Substitutions in a minibinder against a DUF493 protein

The target was a DUF493 domain-containing protein from Flavobacteriia, and the sequence used may represent one domain of it. Its site combined a helical surface bearing aromatic side chains, strands rich in serine, lysine and isoleucine, and a largely hydrophobic C-terminal tail.

Target sequence: MTNISQKSNDFYKRFEIQLKESQNWPGSYIFKFIIKNNSKDLDKLKMILSNYKGDLNVKSSDKGNYKSISFESFVISPSEVIDIYKRVSSLDNIISL

Starting design, a helical minibinder of 63 residues: QKKEELEFELKENFGEFVLNNEDKFVDKVHAQLGDEIGKDDLRDVLEDYFAWVRRREAEKEAQ

The predicted pose of the binder on its target:
């Protein structure tokens, strides 16, 4: 299984360590999601992200085959980044970068 | 293989790898998404991510 949409607990533990090393916290972090052109997944993603303060931007590909969603948020800790990824991972058909 | 995927994902968040390897980053994501998405289309929708990474790296160097 690729790690774009579903990830193990061991992955998240290592990711948390790397996030701690990569920047200061609290701090700004950008989430990037890619979906196929499927409006139901976009609405579900927006509902999850609405629980967090941030700037959401949606861009369609030139051919319209998919959408890219960017969510830049001021995040308290690496654990909060991971919590957001985990909540999004419950959705099918969303690729989290 | 797991180490490579982990390093790829971690380097996505570290900025410097992404800035020096945008084509490799696009290639790795494309390989995971398959033929349903063109590399040029993928690069286009990642443009704002690359811009954010550039801004982030510039801010780190100013600190």

All structures and outcomes here were predicted by computation, and real binding may differ. Each design was built on, and compared with, the best one so far, called the template.

1. Leu10His in the binder's first helix was paired with Glu36Gln in a loop. The starting design had no reliable placement on the target, so its residues had no assignable contacts. The ranking stayed about level, and the placement remained uncertain.

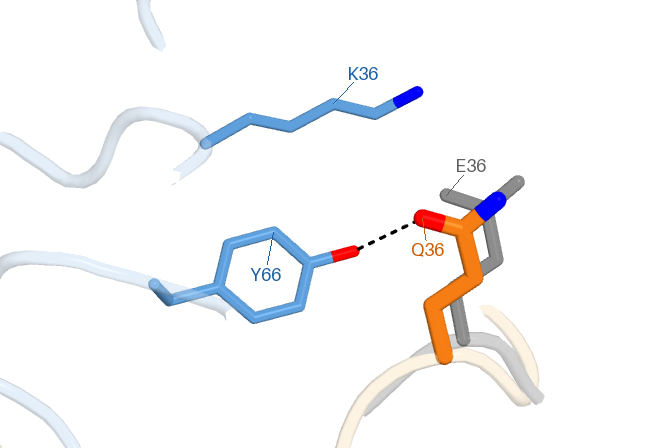
Glu36Gln is shown with the old side chain in gray, the new one in orange, and target Lys36 and Tyr66 in blue. Only one of the repeated predictions is pictured each time, with dashes for its possible hydrogen bonds; the text counts only contacts that most of the models share.

2. Phe14Ala removed an aromatic ring from the first helix. Predicted binding was essentially unchanged. With the binder still lacking a settled position, this said little about the ring's role in a formed interface.

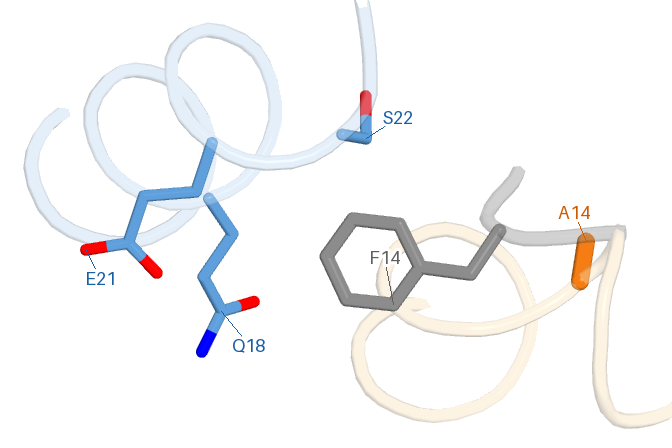
Phe14Ala is shown with target Gln18, Glu21 and Ser22.

3. Phe14His put a smaller, polar ring at the same position, while Asp41Ile replaced a charge in the third helix with a hydrophobic group. The design ranked about the same, and no dependable contacts emerged.

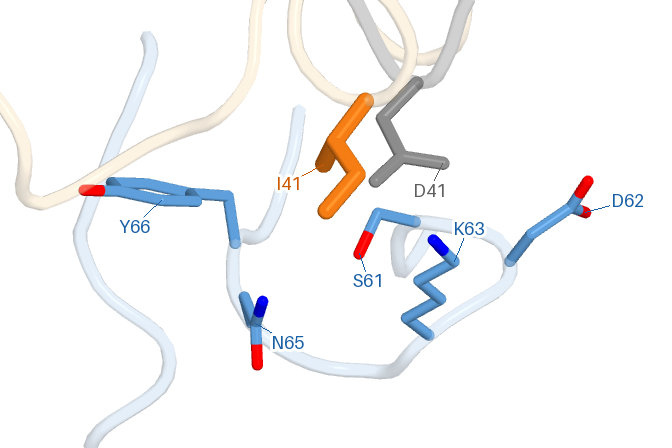
Asp41Ile is shown with target Ser61, Asp62, Lys63, Asn65 and Tyr66.

4. Leu42Ile moved a side-chain branch closer to the backbone of the third helix. The result was a predicted loss. There was no trustworthy pose to explain it, although isoleucine generally suits a helix less well than leucine.

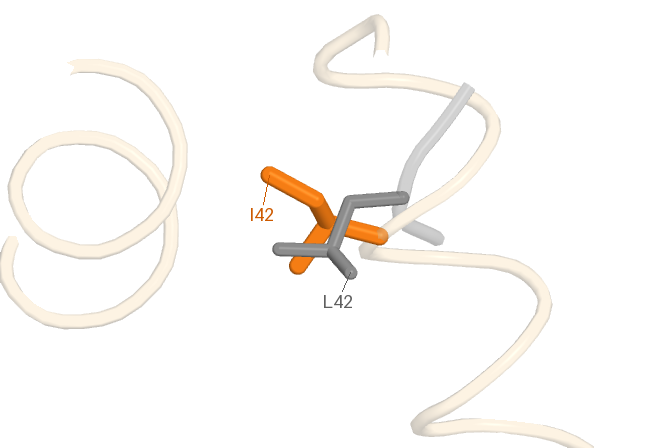
Leu42Ile is shown with the old binder laid onto the new pose and no target residue close enough to draw.

5. Glu9Lys and Gln32Lys added positive charge to the first and second helices. Predicted binding hardly moved, and the binder's position stayed unresolved.

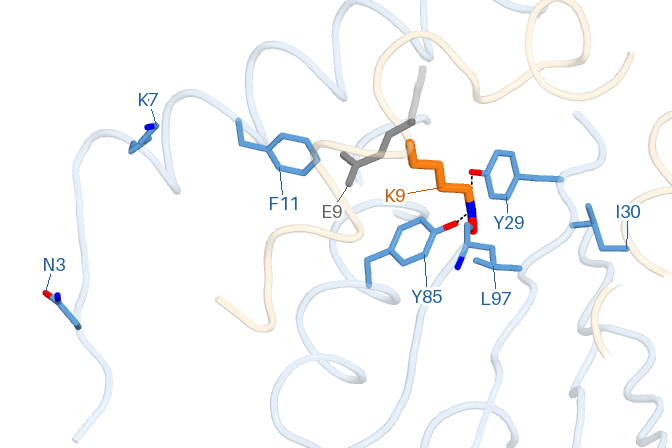
Glu9Lys is shown with target residues including Lys7, Phe11, Tyr85 and Leu97.

6. Glu5Gln neutralized an acid in the first helix. The design ranked alongside the starting sequence, which remained the template. Gln5 only grazed target Ser96, probably too lightly to matter.

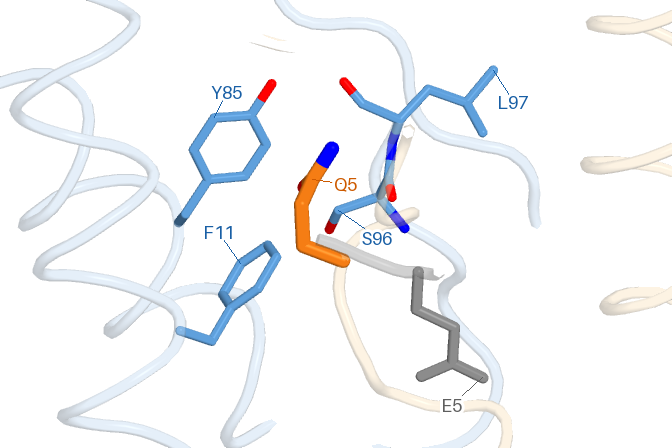
Glu5Gln is shown with target Phe11, Tyr85, Ser96 and Leu97, with the old binder laid onto the new pose.

7. Glu9Asp shortened an acid in the first helix, and Asp41His exchanged one in the third for a polar ring. There was neither a predicted gain nor a loss, and the complex was again poorly defined.

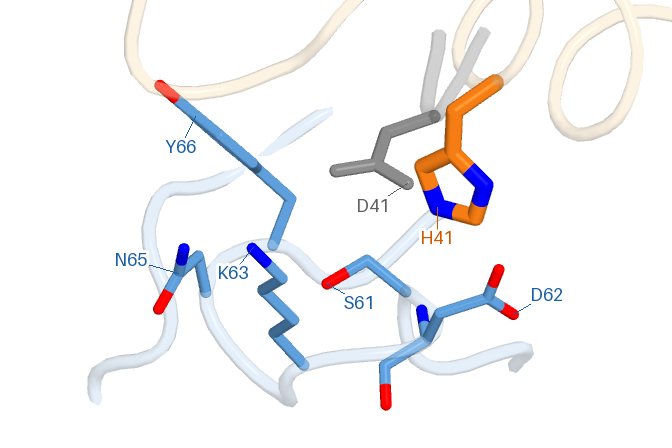
Asp41His is shown with target Ser61, Asp62, Lys63, Asn65 and Tyr66.

8. Val45Leu lengthened a hydrophobic side chain in the third helix, where valine had no assignable partners. The predicted gain was large, and this design became the template. Leu45 lay against target Lys59, Ser60, Ser61 and Ser68, and its backbone hydrogen-bonded to target Lys32 and Ser68. Leucine's longer reach and greater preference for helices probably helped seat the binder on the target's strands.

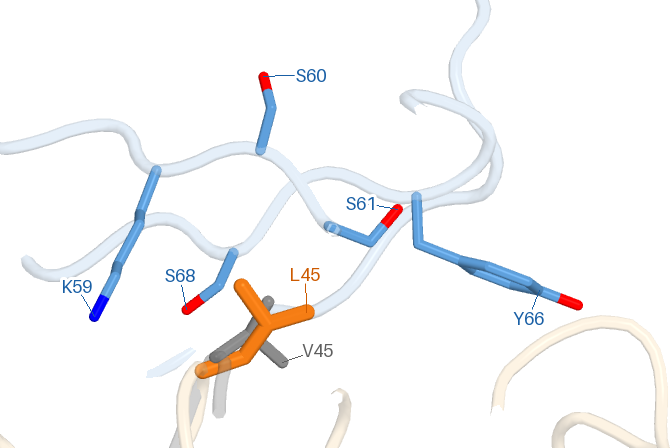
Val45Leu is shown with target Lys59, Ser60, Ser61, Tyr66 and Ser68.

9. Glu12Trp was combined with Asp48Glu. In the first helix, Glu12 had touched target Phe11 and Gln18 and formed a salt bridge with Arg14; in the third, Asp48 had paired with target Lys32 and hydrogen-bonded to Ser70. The modelled interface deteriorated sharply. Glu48 kept the same partners, but Trp12 traded its predecessor's contacts for target Phe15, and binder Glu7 lost its hold on the target's tail. Disturbance of the first helix was a plausible cause, though neither substitution was tested alone.

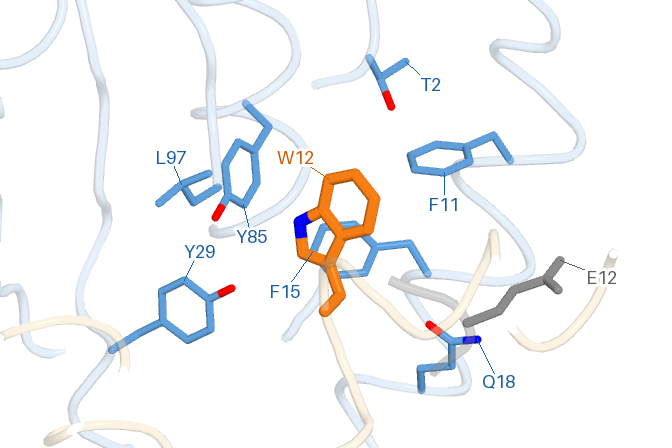
Glu12Trp is shown with target residues including Phe11, Phe15 and Gln18, with the old binder laid onto the new pose.

10. Glu36Asn altered a loop residue that had formed a salt bridge with target Lys36 and a backbone hydrogen bond to target Asn65. The ranking held steady, and the template was retained. Asn36 gave up the salt bridge but kept the backbone bond and rested against Asn65, suggesting that this charge pair was dispensable.

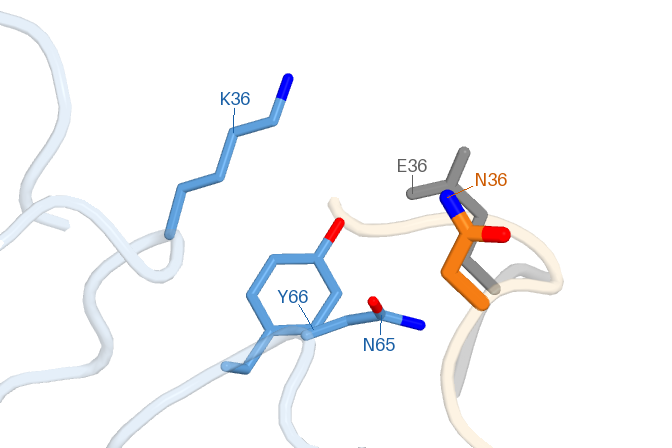
Glu36Asn is shown with target Lys36, Asn65 and Tyr66.

11. Lys2Ser accompanied Lys11Arg. Binder Lys2 had no lasting target contact, whereas Lys11, in the first helix, had lain against target Phe15, Tyr85 and Leu97, hydrogen-bonding to Tyr85 and the Leu97 backbone. Predicted binding was about the same, and neither substitution was kept. Arg11 met target Phe11, Phe15 and Tyr85 and bonded to the Ser96 backbone. Either long, basic side chain seemed able to cross the aromatic patch and reach the tail.

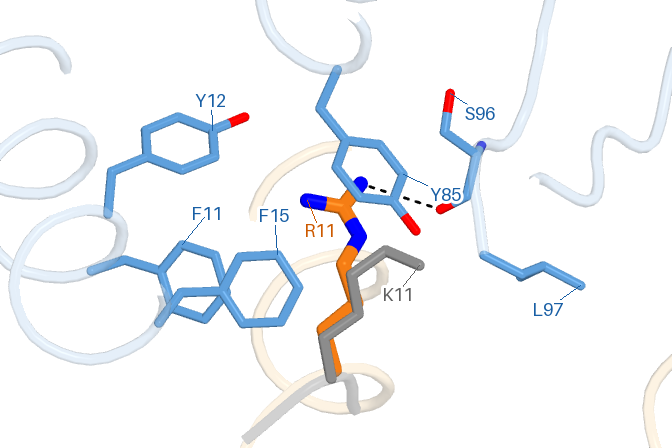
Lys11Arg is shown with target Phe11, Tyr12, Phe15, Tyr85, Ser96 and Leu97.

12. Phe25Trp and Asp41Tyr both added bulk. Phe25, in the second helix, had touched target Leu97; Asp41 had contacted target Ser61 and Asp62, bonding to the latter's backbone despite their like charges. The design ranked far lower. Trp25 still met Leu97, while Tyr41 bonded to target Lys59 and Ser68 and covered Ser60 and Ser61, which binder Leu45 no longer touched. Tyrosine may have competed for the leucine's surface, although a cost from tryptophan could not be excluded.

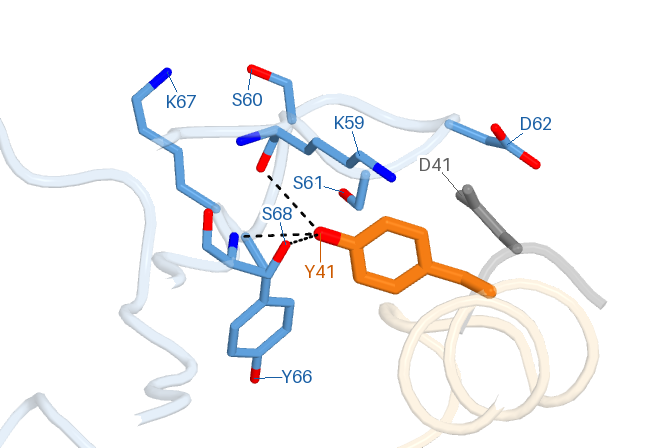
Asp41Tyr is shown with target residues including Lys59, Ser60, Ser61, Asp62 and Ser68.

13. Glu4Phe, in the first helix, was paired with Asp48Ser. Glu4 had only brushed target Ile4, Ser8 and Ser89, while Asp48 had engaged target Lys32 and Ser70. Predicted binding was weaker. The binder shifted, with Phe4 against target Ile95 and bonded backbone to backbone with Ser96, and binder Glu7 lost those same partners. Ser48 held target Lys32 by a hydrogen bond alone. The shift, the missing salt bridge or both may have been responsible.

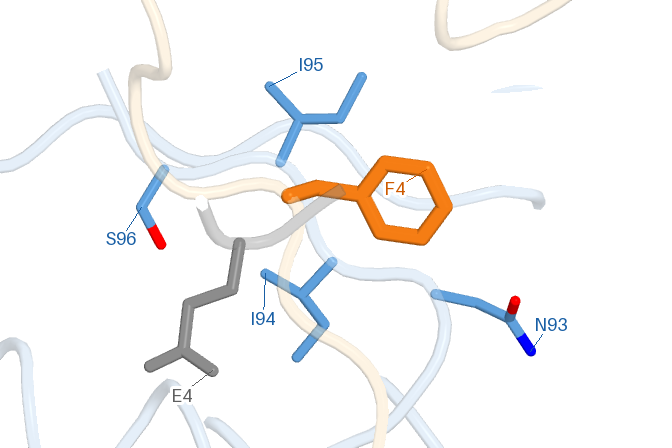
Glu4Phe is shown with target Asn93, Ile94, Ile95 and Ser96, with the old binder laid onto the new pose.

14. Phe8Tyr and Trp52Ile changed aromatic residues in the first and third helices. Phe8 had rested on target Phe11 and Tyr12, and Trp52 on target Tyr29 and Ile30. A large predicted loss followed. Tyr8 merely skimmed target Phe11 and Arg14, Ile52 reached only Ile30, and binder Leu45 lost its backbone hydrogen bonds. Poorer packing at either position could have loosened the interface.

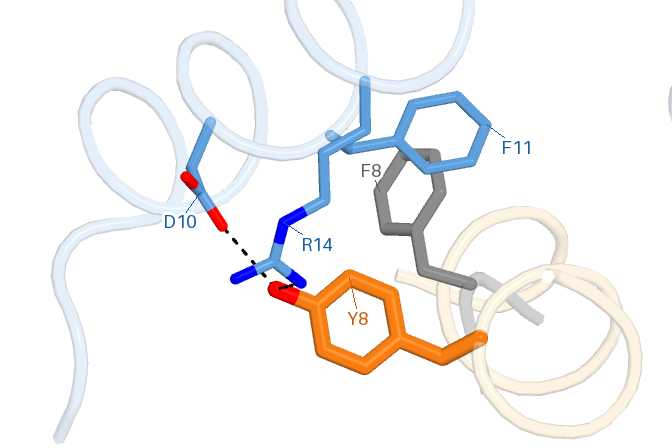
Phe8Tyr is shown with target Asp10, Phe11 and Arg14, with the old binder laid onto the new pose.

15. Tyr49Glu and Trp52Tyr both fell in the third helix, where Tyr49 had covered target Ile30 and Lys32, and Trp52 target Tyr29 and Ile30. The modelled interface deteriorated. Glu49 touched only Lys32 and Tyr52 only Ile30, while binder Asp48 lost its salt bridge. An extra acid beside the target's lysine apparently did not make up for the reduced aromatic surface.

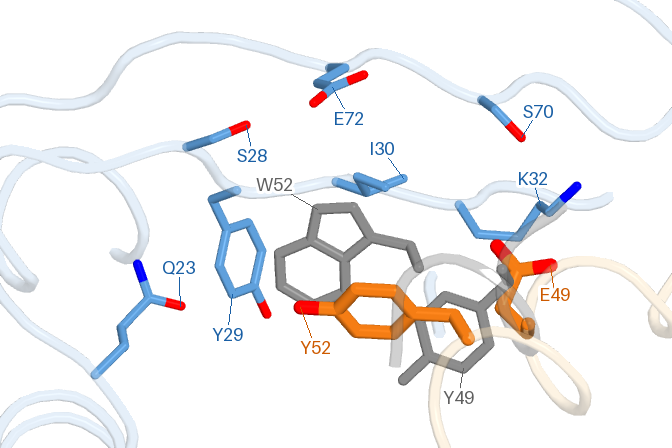
Trp52Tyr and Tyr49Glu are shown with target residues including Tyr29, Ile30, Lys32 and Ser70.

16. Lys2Ser was tried again, now with Phe17Ile in the first helix. Neither original residue had made persistent contact with the target. The design ranked far higher and became the template. The new residues also stayed off the interface, but binder Glu12 and Asn13 formed new hydrogen bonds to target Gln18, and binder Phe14 reached target Ser22, while some third-helix packing was lost. These contacts did not clearly explain the gain. An indirect adjustment of the first helix was possible, and neither substitution was isolated.

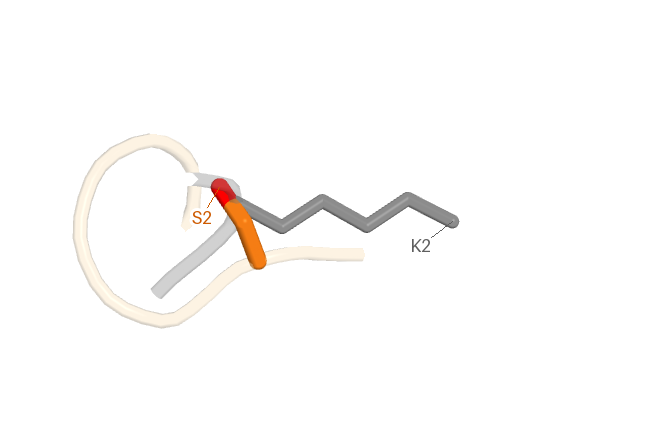
Lys2Ser is shown with no target residue close enough to draw.

17. Phe14Ala was combined with Leu45Phe. Phe14 had contacted target Phe15, Leu19, Ser22 and Tyr29, and Leu45 had sat on target Lys59, Ser60, Ser61 and Ser68. The modelled interface improved, and both substitutions entered the template. Ala14 made no lasting contact, whereas Phe45 kept the leucine's packing partners and extended to target Ile34, Tyr66 and Lys67. Broader coverage of the strands may have outweighed the loss of the ring at position 14, but the two effects were not separated on this template.

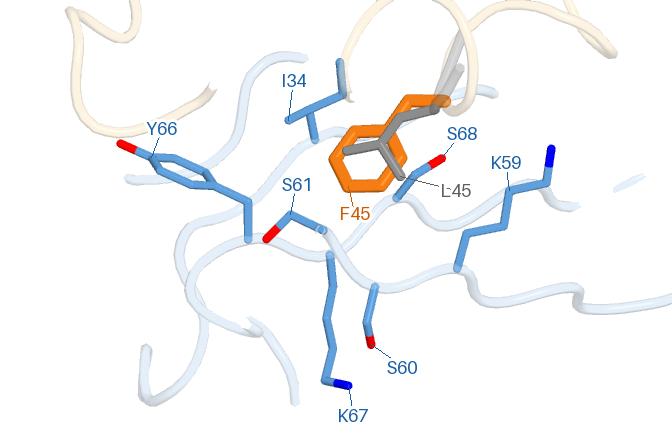
Leu45Phe is shown with target Ile34, Lys59, Ser60, Ser61, Tyr66, Lys67 and Ser68.

18. Lys11His came with Phe45Ile. Lys11 had lain among target Phe11, Phe15, Tyr85 and Leu97, and Phe45 had spanned the strands. Predicted binding was much weaker. His11 retained the lysine's partners, but Ile45 packed only against target Ser68, though its backbone still formed hydrogen bonds. Like the starting valine, isoleucine branches next to the backbone and probably covered this surface poorly. Losing the positive charge at position 11 may also have contributed.

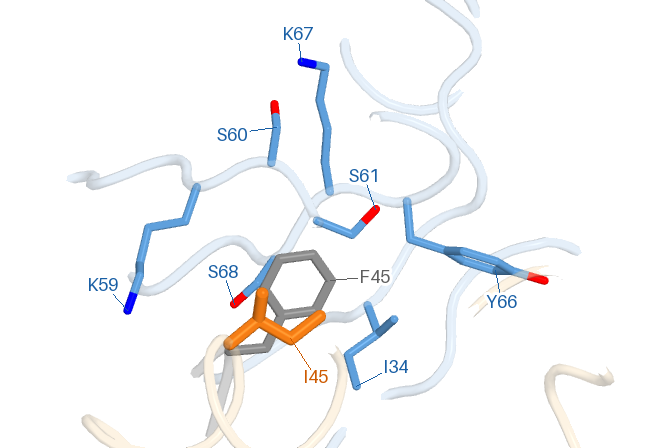
Phe45Ile is shown with target Ile34, Lys59, Ser60, Ser61, Tyr66, Lys67 and Ser68.

19. Phe8His was paired with Val29Ile in the second helix. Phe8 had touched target Ser8 and Phe11, while Val29 had scarcely reached target Ile34, Ile95 and Leu97. The ranking was little changed, so the template stayed. His8 kept only Phe11, and Ile29 settled against Ile34 and Leu97. Small opposing effects may have cancelled.

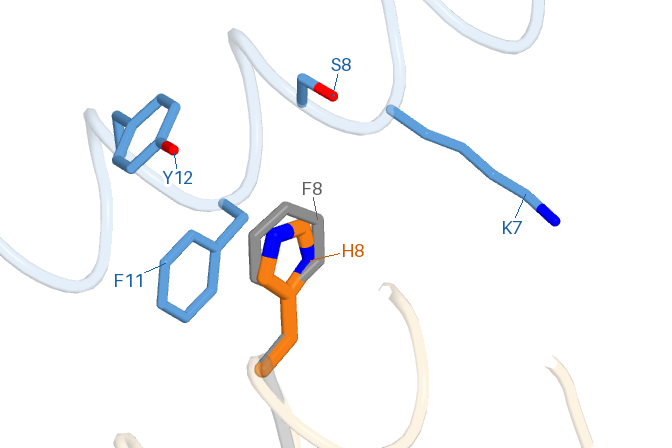
Phe8His is shown with target Lys7, Ser8, Phe11 and Tyr12.

Design 17 was the best overall, ranking far above the start with a confidently predicted interface. It differed from the start by Lys2Ser, Phe14Ala, Phe17Ile and Val45Phe.

Final sequence: QSKEELEFELKENAGEIVLNNEDKFVDKVHAQLGDEIGKDDLRDFLEDYFAWVRRREAEKEAQ

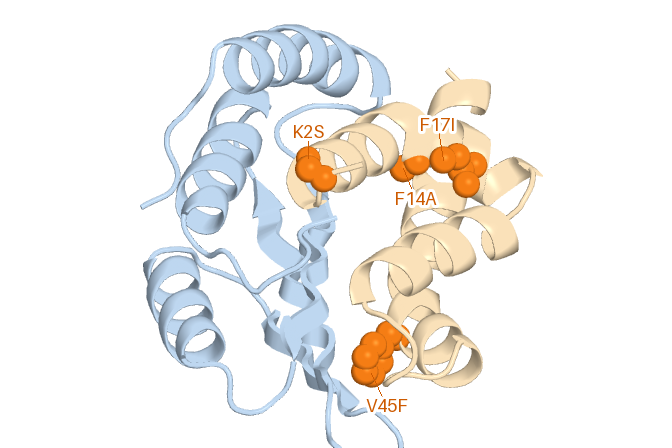
The whole final complex is shown with the target in pale blue, the binder in pale orange, and side chains that differ from the start as orange spheres.

Against the target's strands, the predictions favored leucine or phenylalanine at binder position 45, with Val45Leu the only single substitution to give a gain. The best designs also kept binder Asp48 paired with target Lys32, Tyr49 against that same lysine, Trp52 over target Tyr29 and Ile30, and a compact Asp41 beside target Ser61. Support for these choices came from paired substitutions and was less direct.

Against the target's helical surface and tail, the predictions favored lysine or arginine at binder position 11, Glu12 opposite target Arg14, Glu7 along target Ile95 and Ser96, and phenylalanine or histidine at position 8 against target Phe11. Binder Ser2 and Ile17 were favored together despite lying off the interface, while the ring at position 14 and the charge at 36 appeared dispensable. The predictions argued against valine at 45 and isoleucine at 42. With the caution due to paired changes, they also disfavored isoleucine at 45, bulkier aromatic residues at 4, 8, 12, 25 and 41, replacement of Asp48, and smaller side chains at 49 and 52.